Mutating a nanobody against a bacterial Rap1a domain protein

The target was a bacterial protein containing a Rap1a immunity protein domain. The site was a loop with an exposed tryptophan, together with the helices on either side. All structures and binding effects here were predicted by computer, and none was measured in a lab.

Target sequence: MKRILAAVVIIMACASNSGAEETFKTVSLSSYLESRDNGGASFELIKSFVNGVADGYSWANIDTEGTWGKQFFCPPEHLAVSRDDYLDILDEYIKRNKGWLADDTPIQPIMIKSLIDEFPCKR

Starting nanobody: QVQLVESGGGLVQAGGTLKLSCAASGSISNLNALAWYRQAPGKQRELVASIISGGLKTYADSVKGRFTISKDNAENTLYLRMNSLKPEDTAVYYCKAGQDIGGESYDYWGQGTQVTVSS

Modelled complex:
Amino acid sequence: MKRILAAVVIIMACASNSGAEETFKTVSLSSYLESRDNGGASFELIKSFVNGVADGYSWANIDTEGTWGKQFFCPPEHLAVSRDDYLDILDEYIKRNKGWLADDTPIQPIMIKSLIDEFPCKR
Amino acid sequence: QVQLVESGGGLVQAGGTLKLSCAASGSISNLNALAWYRQAPGKQRELVASIISGGLKTYADSVKGRFTISKDNAENTLYLRMNSLKPEDTAVYYCKAGQDIGGESYDYWGQGTQVTVSS
């Protein structure tokens, strides 16, 4: 009973730290751009996140192609896309769409659109 | 060369709904981007929502979950459906379109429509 009460208190204490509204937090367009301009350790963390997002989309693209014969984007068969290549693709898409992207847009939908735009599937 | 005309603004009570329309003089299917901007008294014009070529939709944090941008290519019309309106949504709302021709980017603006949300 005492250990159960301690666990409940810990849970309630964690819940009380949430503030007025707890929104799902991710890297926004503005956070990405600010970290890129500032550089340093914060940008290294953001680069790792962005590359993880791109890697996830790339593996999902492989799985859907193998399972259903469908791809979201169609890179050339022999192209090895590096971590820096993903960032260049993202940055060029953002540059082309300057003034049309809301600052608090999550980076994930921007990344998948940038990959689709860079590697369009025929049709 | 593209003319944009907004309509659907007006006075509405807080919590209400409005649907703004932006009629274009030409095909919107060939435009690179479409957006709604707004300007409240004493404030700078801000992006509210956009549709970029390829279908990416973006929303300002202040309107996310309440406003929906859409388009109808057959009617050459851009829409903004505004739900759960608040007094701070009071502004002139502008339609914007972007077009790339021969490597040049052209922006077109409408004249604006007033939205007033009473408390």

Numbering runs sequentially along each chain rather than following an antibody scheme. At the start, nanobody A33, A35, L47, I52 and K96 surrounded target W100, while nanobody Y37, S50 and T58 hydrogen-bonded to the loop's backbone. Every mutation was in the nanobody, and each step was built on the running best.

1. D107L scored below the starting design, which remained the running best. This CDR3 aspartate had only grazed target W100, and with leucine there the complex could not be modelled reliably. So faint a contact did not explain the loss, though the aspartate may have helped CDR3 keep its shape.

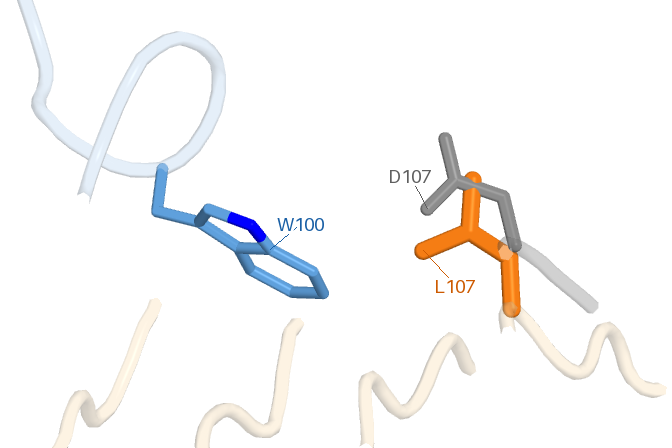
D107L beside target W100, with the old side chain gray, the new one orange and the target's residues blue. Only one of the repeated predictions is pictured each time, with dashes for its possible hydrogen bonds; the discussion ignores those that don't recur across predictions.

2. G54Y with S105D gave a predicted gain and became the running best. In CDR2, G54 had offered target K113 a backbone hydrogen bond, whereas tyrosine rested against that lysine. Nanobody position 105, in CDR3, had no lasting contact before or after. The pose shifted: nanobody Y59 gained hydrogen bonds to target D103 and D104, while T58 lost its bond to target A102 and I52 and L56 lost some packing. A ring against lysine's hydrocarbon stem was a plausible benefit, but the mutations were never separated.

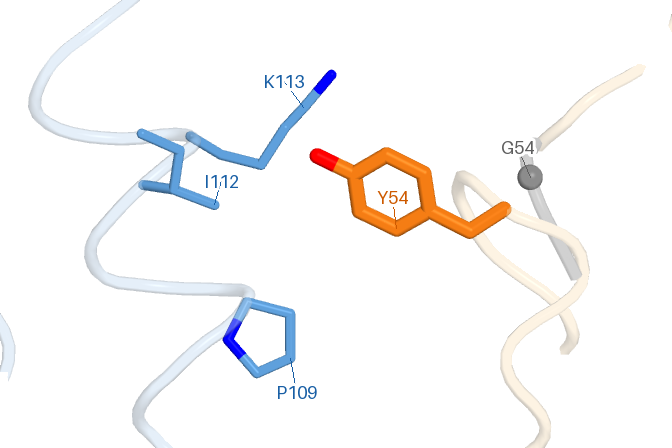
G54Y near target P109, I112 and K113, with the old binder laid onto the new pose.

3. L34Q with G98V scored far below the running best and was dropped. Both L34 in CDR1 and G98 in CDR3 had merely brushed target W100, and the variant had no dependable pose. Position 34 usually points into a nanobody's core, where polar glutamine fits poorly, and branched valine restricts a backbone that glycine leaves flexible. Either could have been responsible.

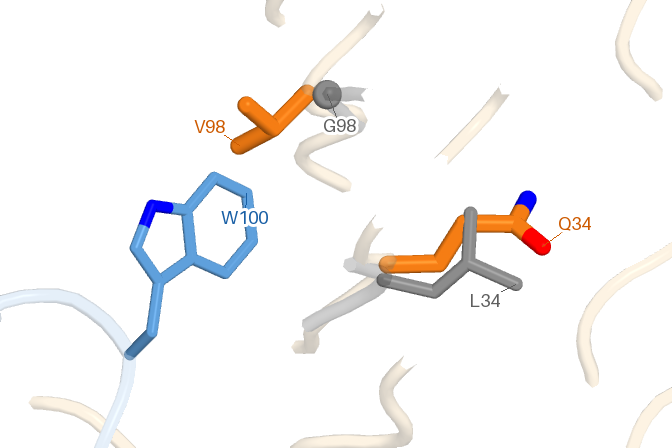
L34Q and G98V near target W100, with the variant laid onto the earlier design's pose.

4. G98K scored about level with the running best and was not kept. Lysine lay against target W100, which glycine had hardly reached. In the shifted pose, nanobody I52 met target Y93 and L101, and the Y54 backbone bonded to target K113, but nanobody Y59 lost its bonds to target D103 and D104. The exchanges apparently cancelled out.

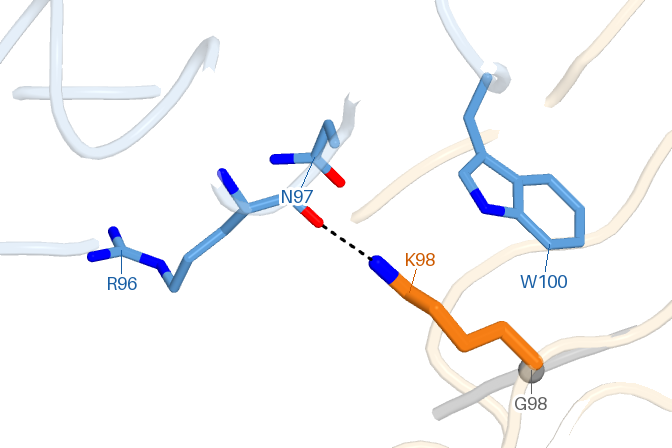
G98K near target R96, N97 and W100, with the old binder laid onto the new pose.

5. G102R brought a large predicted loss and was discarded. The backbone of this CDR3 glycine had hydrogen-bonded to target N97, and with arginine no reliable pose emerged. The loop may have needed glycine's flexibility or small size to approach that helix.

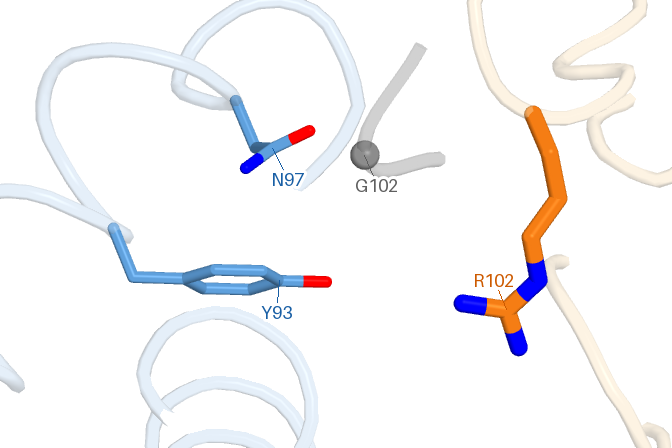
G102R near target Y93 and N97, with the variant laid onto the earlier design's pose.

6. S50K scored far below the running best, so serine stayed. From the start of CDR2, S50 had hydrogen-bonded to the backbone of target W100, and the lysine variant could not be placed with confidence. Lysine can also donate hydrogen bonds, but it was probably too long for such a close approach and risked burying a charge.

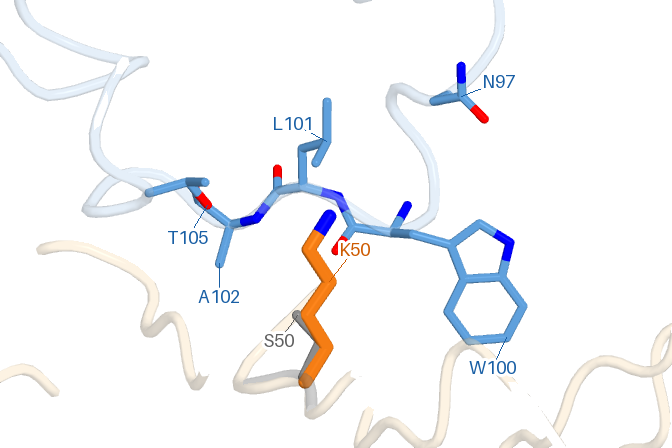
S50K among target N97, W100, L101, A102 and T105, with the variant laid onto the earlier design's pose.

7. S50F also produced a large predicted loss and was set aside. Phenylalanine had no hydroxyl to replace serine's bond to the target W100 backbone, and the pose again became uncertain. Since a charged and a hydrophobic replacement fared alike, the likeliest reading was a tight space suited to a small polar side chain.

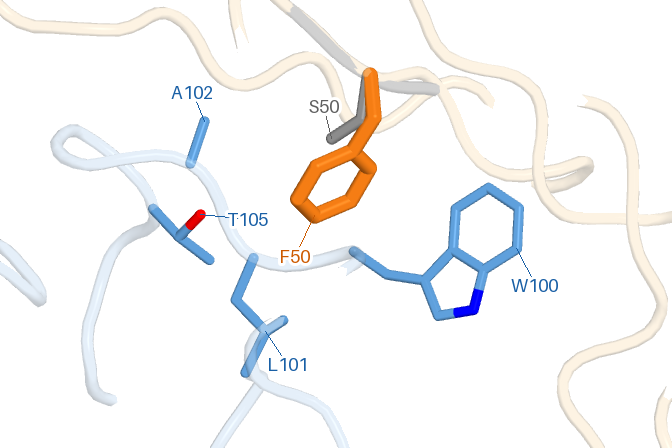
S50F among target W100, L101, A102 and T105, with the variant laid onto the earlier design's pose.

8. A33K with L34M scored above the running best, and both were carried forward. In CDR1, A33 had simply touched target W100. Lysine kept that contact and added hydrogen bonds to target N97 and the backbone of R96, while M34 stayed as marginal as leucine. The pose moved, bringing nanobody I52 against target Y93, N97 and L101 and breaking Y59's bonds to target D103 and D104. Lysine seemed well suited, with a stem for the tryptophan and an amine for the helix end, although this step could not divide the credit.

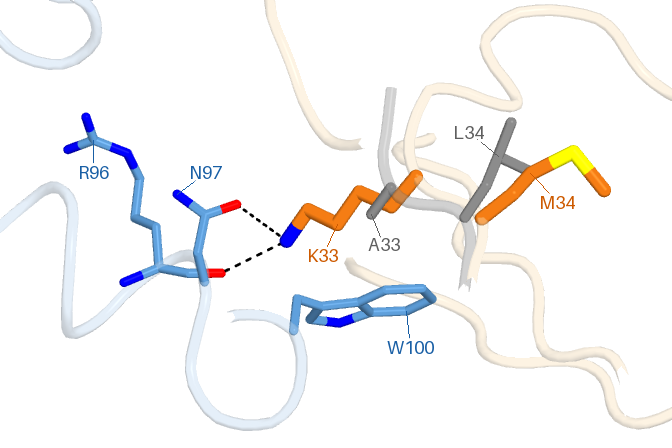
A33K and L34M near target R96, N97 and W100, with the old binder laid onto the new pose.

9. D100E left the prediction essentially unchanged and was not adopted. Neither acid at this CDR3 position held a consistent contact with the target, so a slightly longer side chain of the same charge presumably had little to affect.

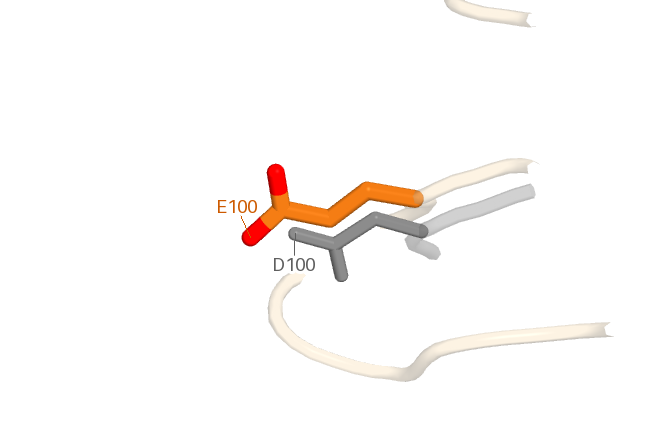
D100E, with no target residue close enough to be drawn.

10. I52L yielded a predicted gain and became the running best. In CDR2, isoleucine had touched target Y93, N97, W100 and L101, and leucine kept all but Y93. Contact coverage therefore did not explain the gain. Leucine branches farther from the backbone, which may have let it sit more comfortably beside target W100 and L101.

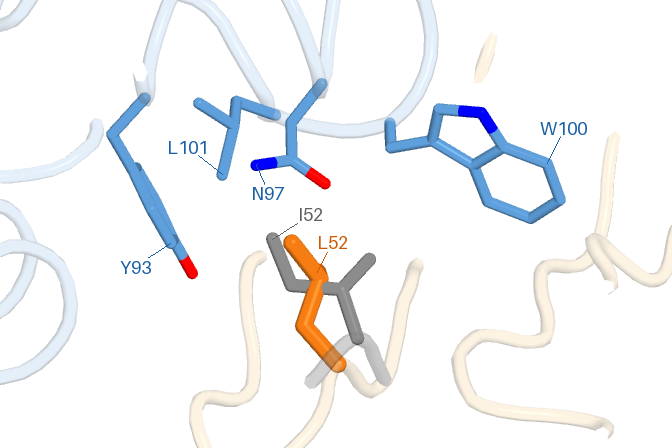
I52L among target Y93, N97, W100 and L101.

11. G98K, now on the updated nanobody, scored far below the running best and was dropped. As in step 4, lysine turned a glancing contact with target W100 into a firmer one, and this time nanobody T58 lost its packing against target A102. That seemed too little to explain the drop. Nanobody K33 now also lay against the tryptophan, so crowding or repulsion between the lysines might have made a previously neutral mutation costly.

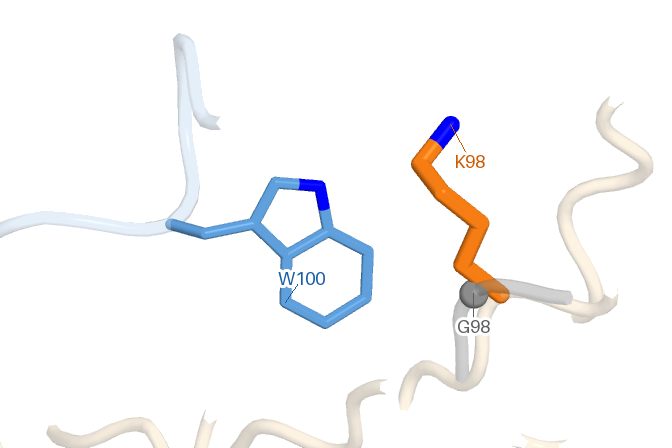
G98K beside target W100.

12. T58M caused a large predicted loss, and threonine was retained. T58 in CDR2 had touched target L101, A102 and T105, and its bond to the A102 backbone had returned by this point. Methionine reached target I110 but gave up A102 entirely, and nanobody Y54 stopped resting against target K113. The A102 bond had also disappeared in step 2, a gain, so the extra length disturbing CDR2 may have mattered as well.

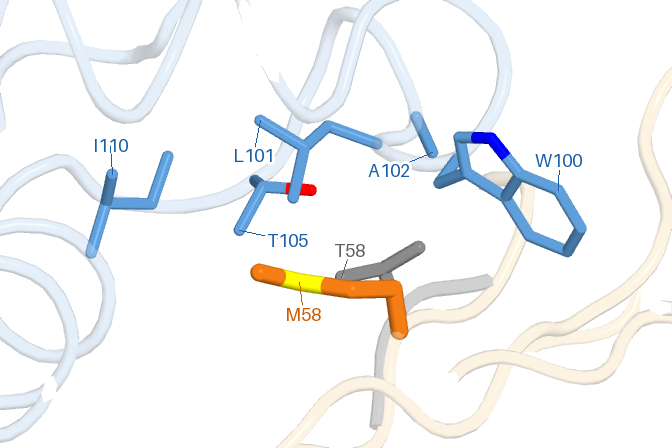
T58M among target W100, L101, A102, T105 and I110.

13. K33M with L52I scored far below the running best, and neither was kept. K33 had bonded to target R96 and N97 and, like L52, had lain against target W100. The variant had no trustworthy pose. Because L52I merely restored the step 8 design, which had docked well, the comparison pointed to K33M. Methionine offers similar length without the amine, suggesting that lysine's polar tip mattered.

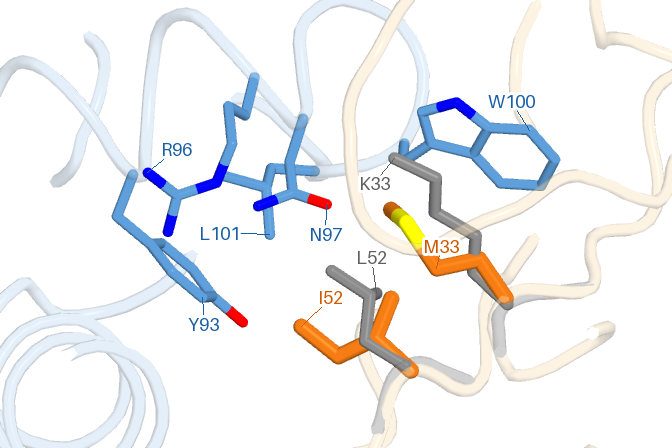
K33M and L52I near target Y93, R96, N97, W100 and L101, with the variant laid onto the earlier design's pose.

14. L56F delivered a predicted gain and took over as the running best. Leucine at this CDR2 position had touched target P109 and K113, and phenylalanine extended the contact to L101 and I110. The broader ring probably filled the hydrophobic patch between loop and helix better. The gain came despite nanobody T58 losing its packing against target A102, and nanobody K64 losing a salt bridge with target D104.

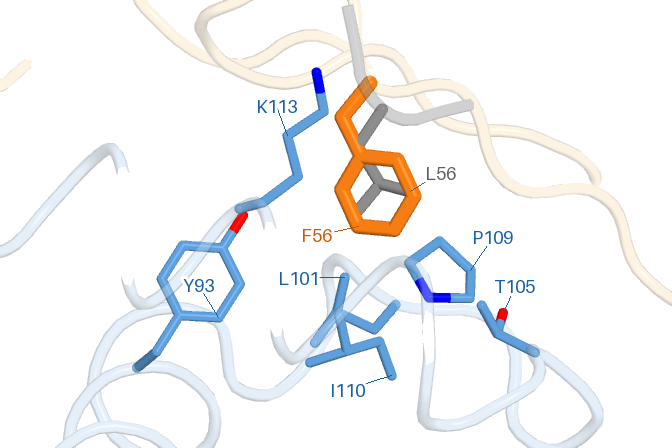
L56F among target Y93, L101, T105, P109, I110 and K113.

15. K33A with L52I led to a large predicted loss and was discarded. Alanine still touched target W100 but could not bond to R96 or N97. Isoleucine kept target W100 and traded N97 and L101 for K113. As the pose shifted, nanobody Y54 lost its bond to target K113 and its contact with D117, and nanobody F56 left target L101, although the K64 salt bridge returned. Together, the original residues seemed to hold CDR2 in a poorer position, but their shares were not separated.

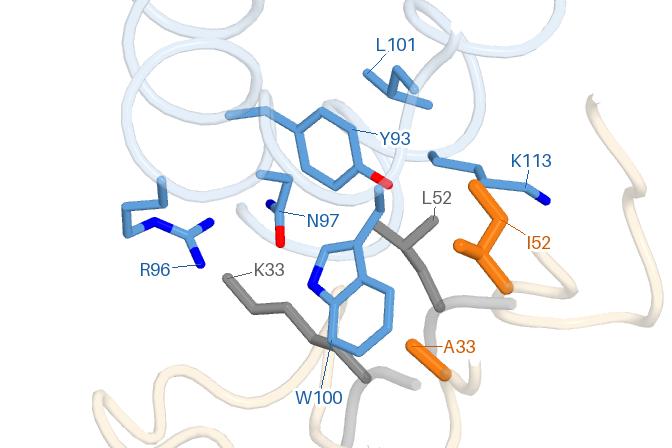
K33A and L52I near target Y93, R96, N97, W100, L101 and K113.

16. K96F scored far below the running best, so lysine remained. At the base of CDR3, nanobody K96 had lain against target W100, and phenylalanine left no credible pose. An aromatic partner can suit tryptophan, but here a rigid ring may have crowded the space that a slender, flexible lysine left for it.

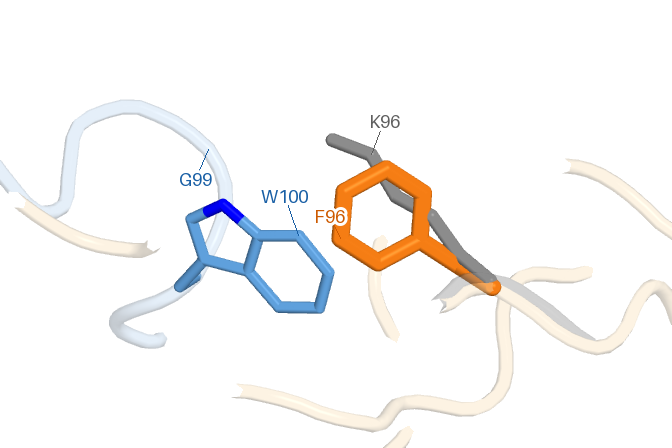
K96F near target G99 and W100, with the variant laid onto the earlier design's pose.

17. Y54W resulted in a large predicted loss and was not kept. By now the CDR2 tyrosine lay across target K113, I116 and D117, with a backbone hydrogen bond to K113. Tryptophan kept that bond and the I116 contact, and hydrogen-bonded to D117, but no longer packed against K113 or D117. Nanobody K64 also regained its salt bridge with target D104. The new polar contacts apparently could not make up for a poorer fit along the helix.

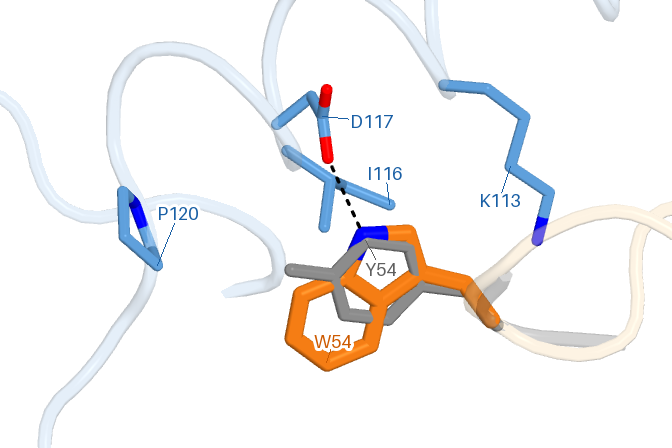
Y54W near target K113, I116, D117 and P120.

The overall best was the step 14 design, carrying A33K, L34M, I52L, G54Y, L56F and S105D. It scored far above the start and had a confidently predicted interface.

Final nanobody: QVQLVESGGGLVQAGGTLKLSCAASGSISNLNKMAWYRQAPGKQRELVASILSYGFKTYADSVKGRFTISKDNAENTLYLRMNSLKPEDTAVYYCKAGQDIGGEDYDYWGQGTQVTVSS

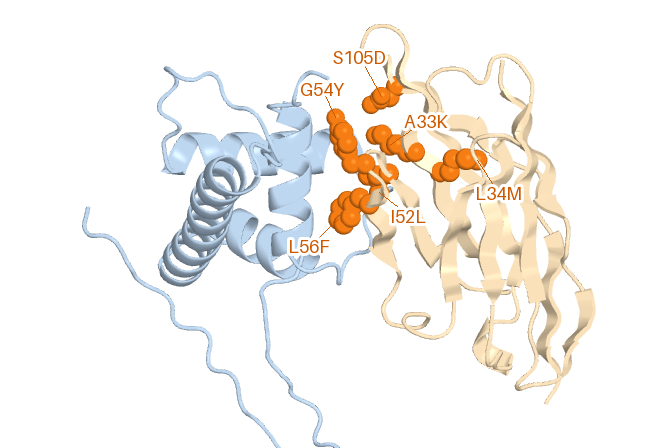
The whole final complex, with the target pale blue, the binder pale orange and the side chains that differ from the start as orange spheres.

For this target, the predictions favored enclosing W100 without crowding it. Nanobody K33, A35, L47, L52 and K96 formed that enclosure, with lysine at 33 also bonding to target R96 and N97, and leucine preferred over isoleucine at 52. The target loop's backbone was met by nanobody hydroxyls: Y37 at G99, S50 at W100 and T58 at A102. Along the following helix, the predictions favored aromatic rings of the right size, with nanobody F56 against target L101, P109, I110 and K113, and nanobody Y54 across target K113, I116 and D117.

They argued against bulkier side chains at nanobody positions 50 and 58, phenylalanine at 96, tryptophan at 54 and removing the amine at 33. In CDR3 they favored keeping G102 and D107, and avoiding lysine at 98 in designs carrying K33. An added contact was not enough on its own, since the salt bridge from nanobody K64 to target D104 appeared in variants that scored far below the final design.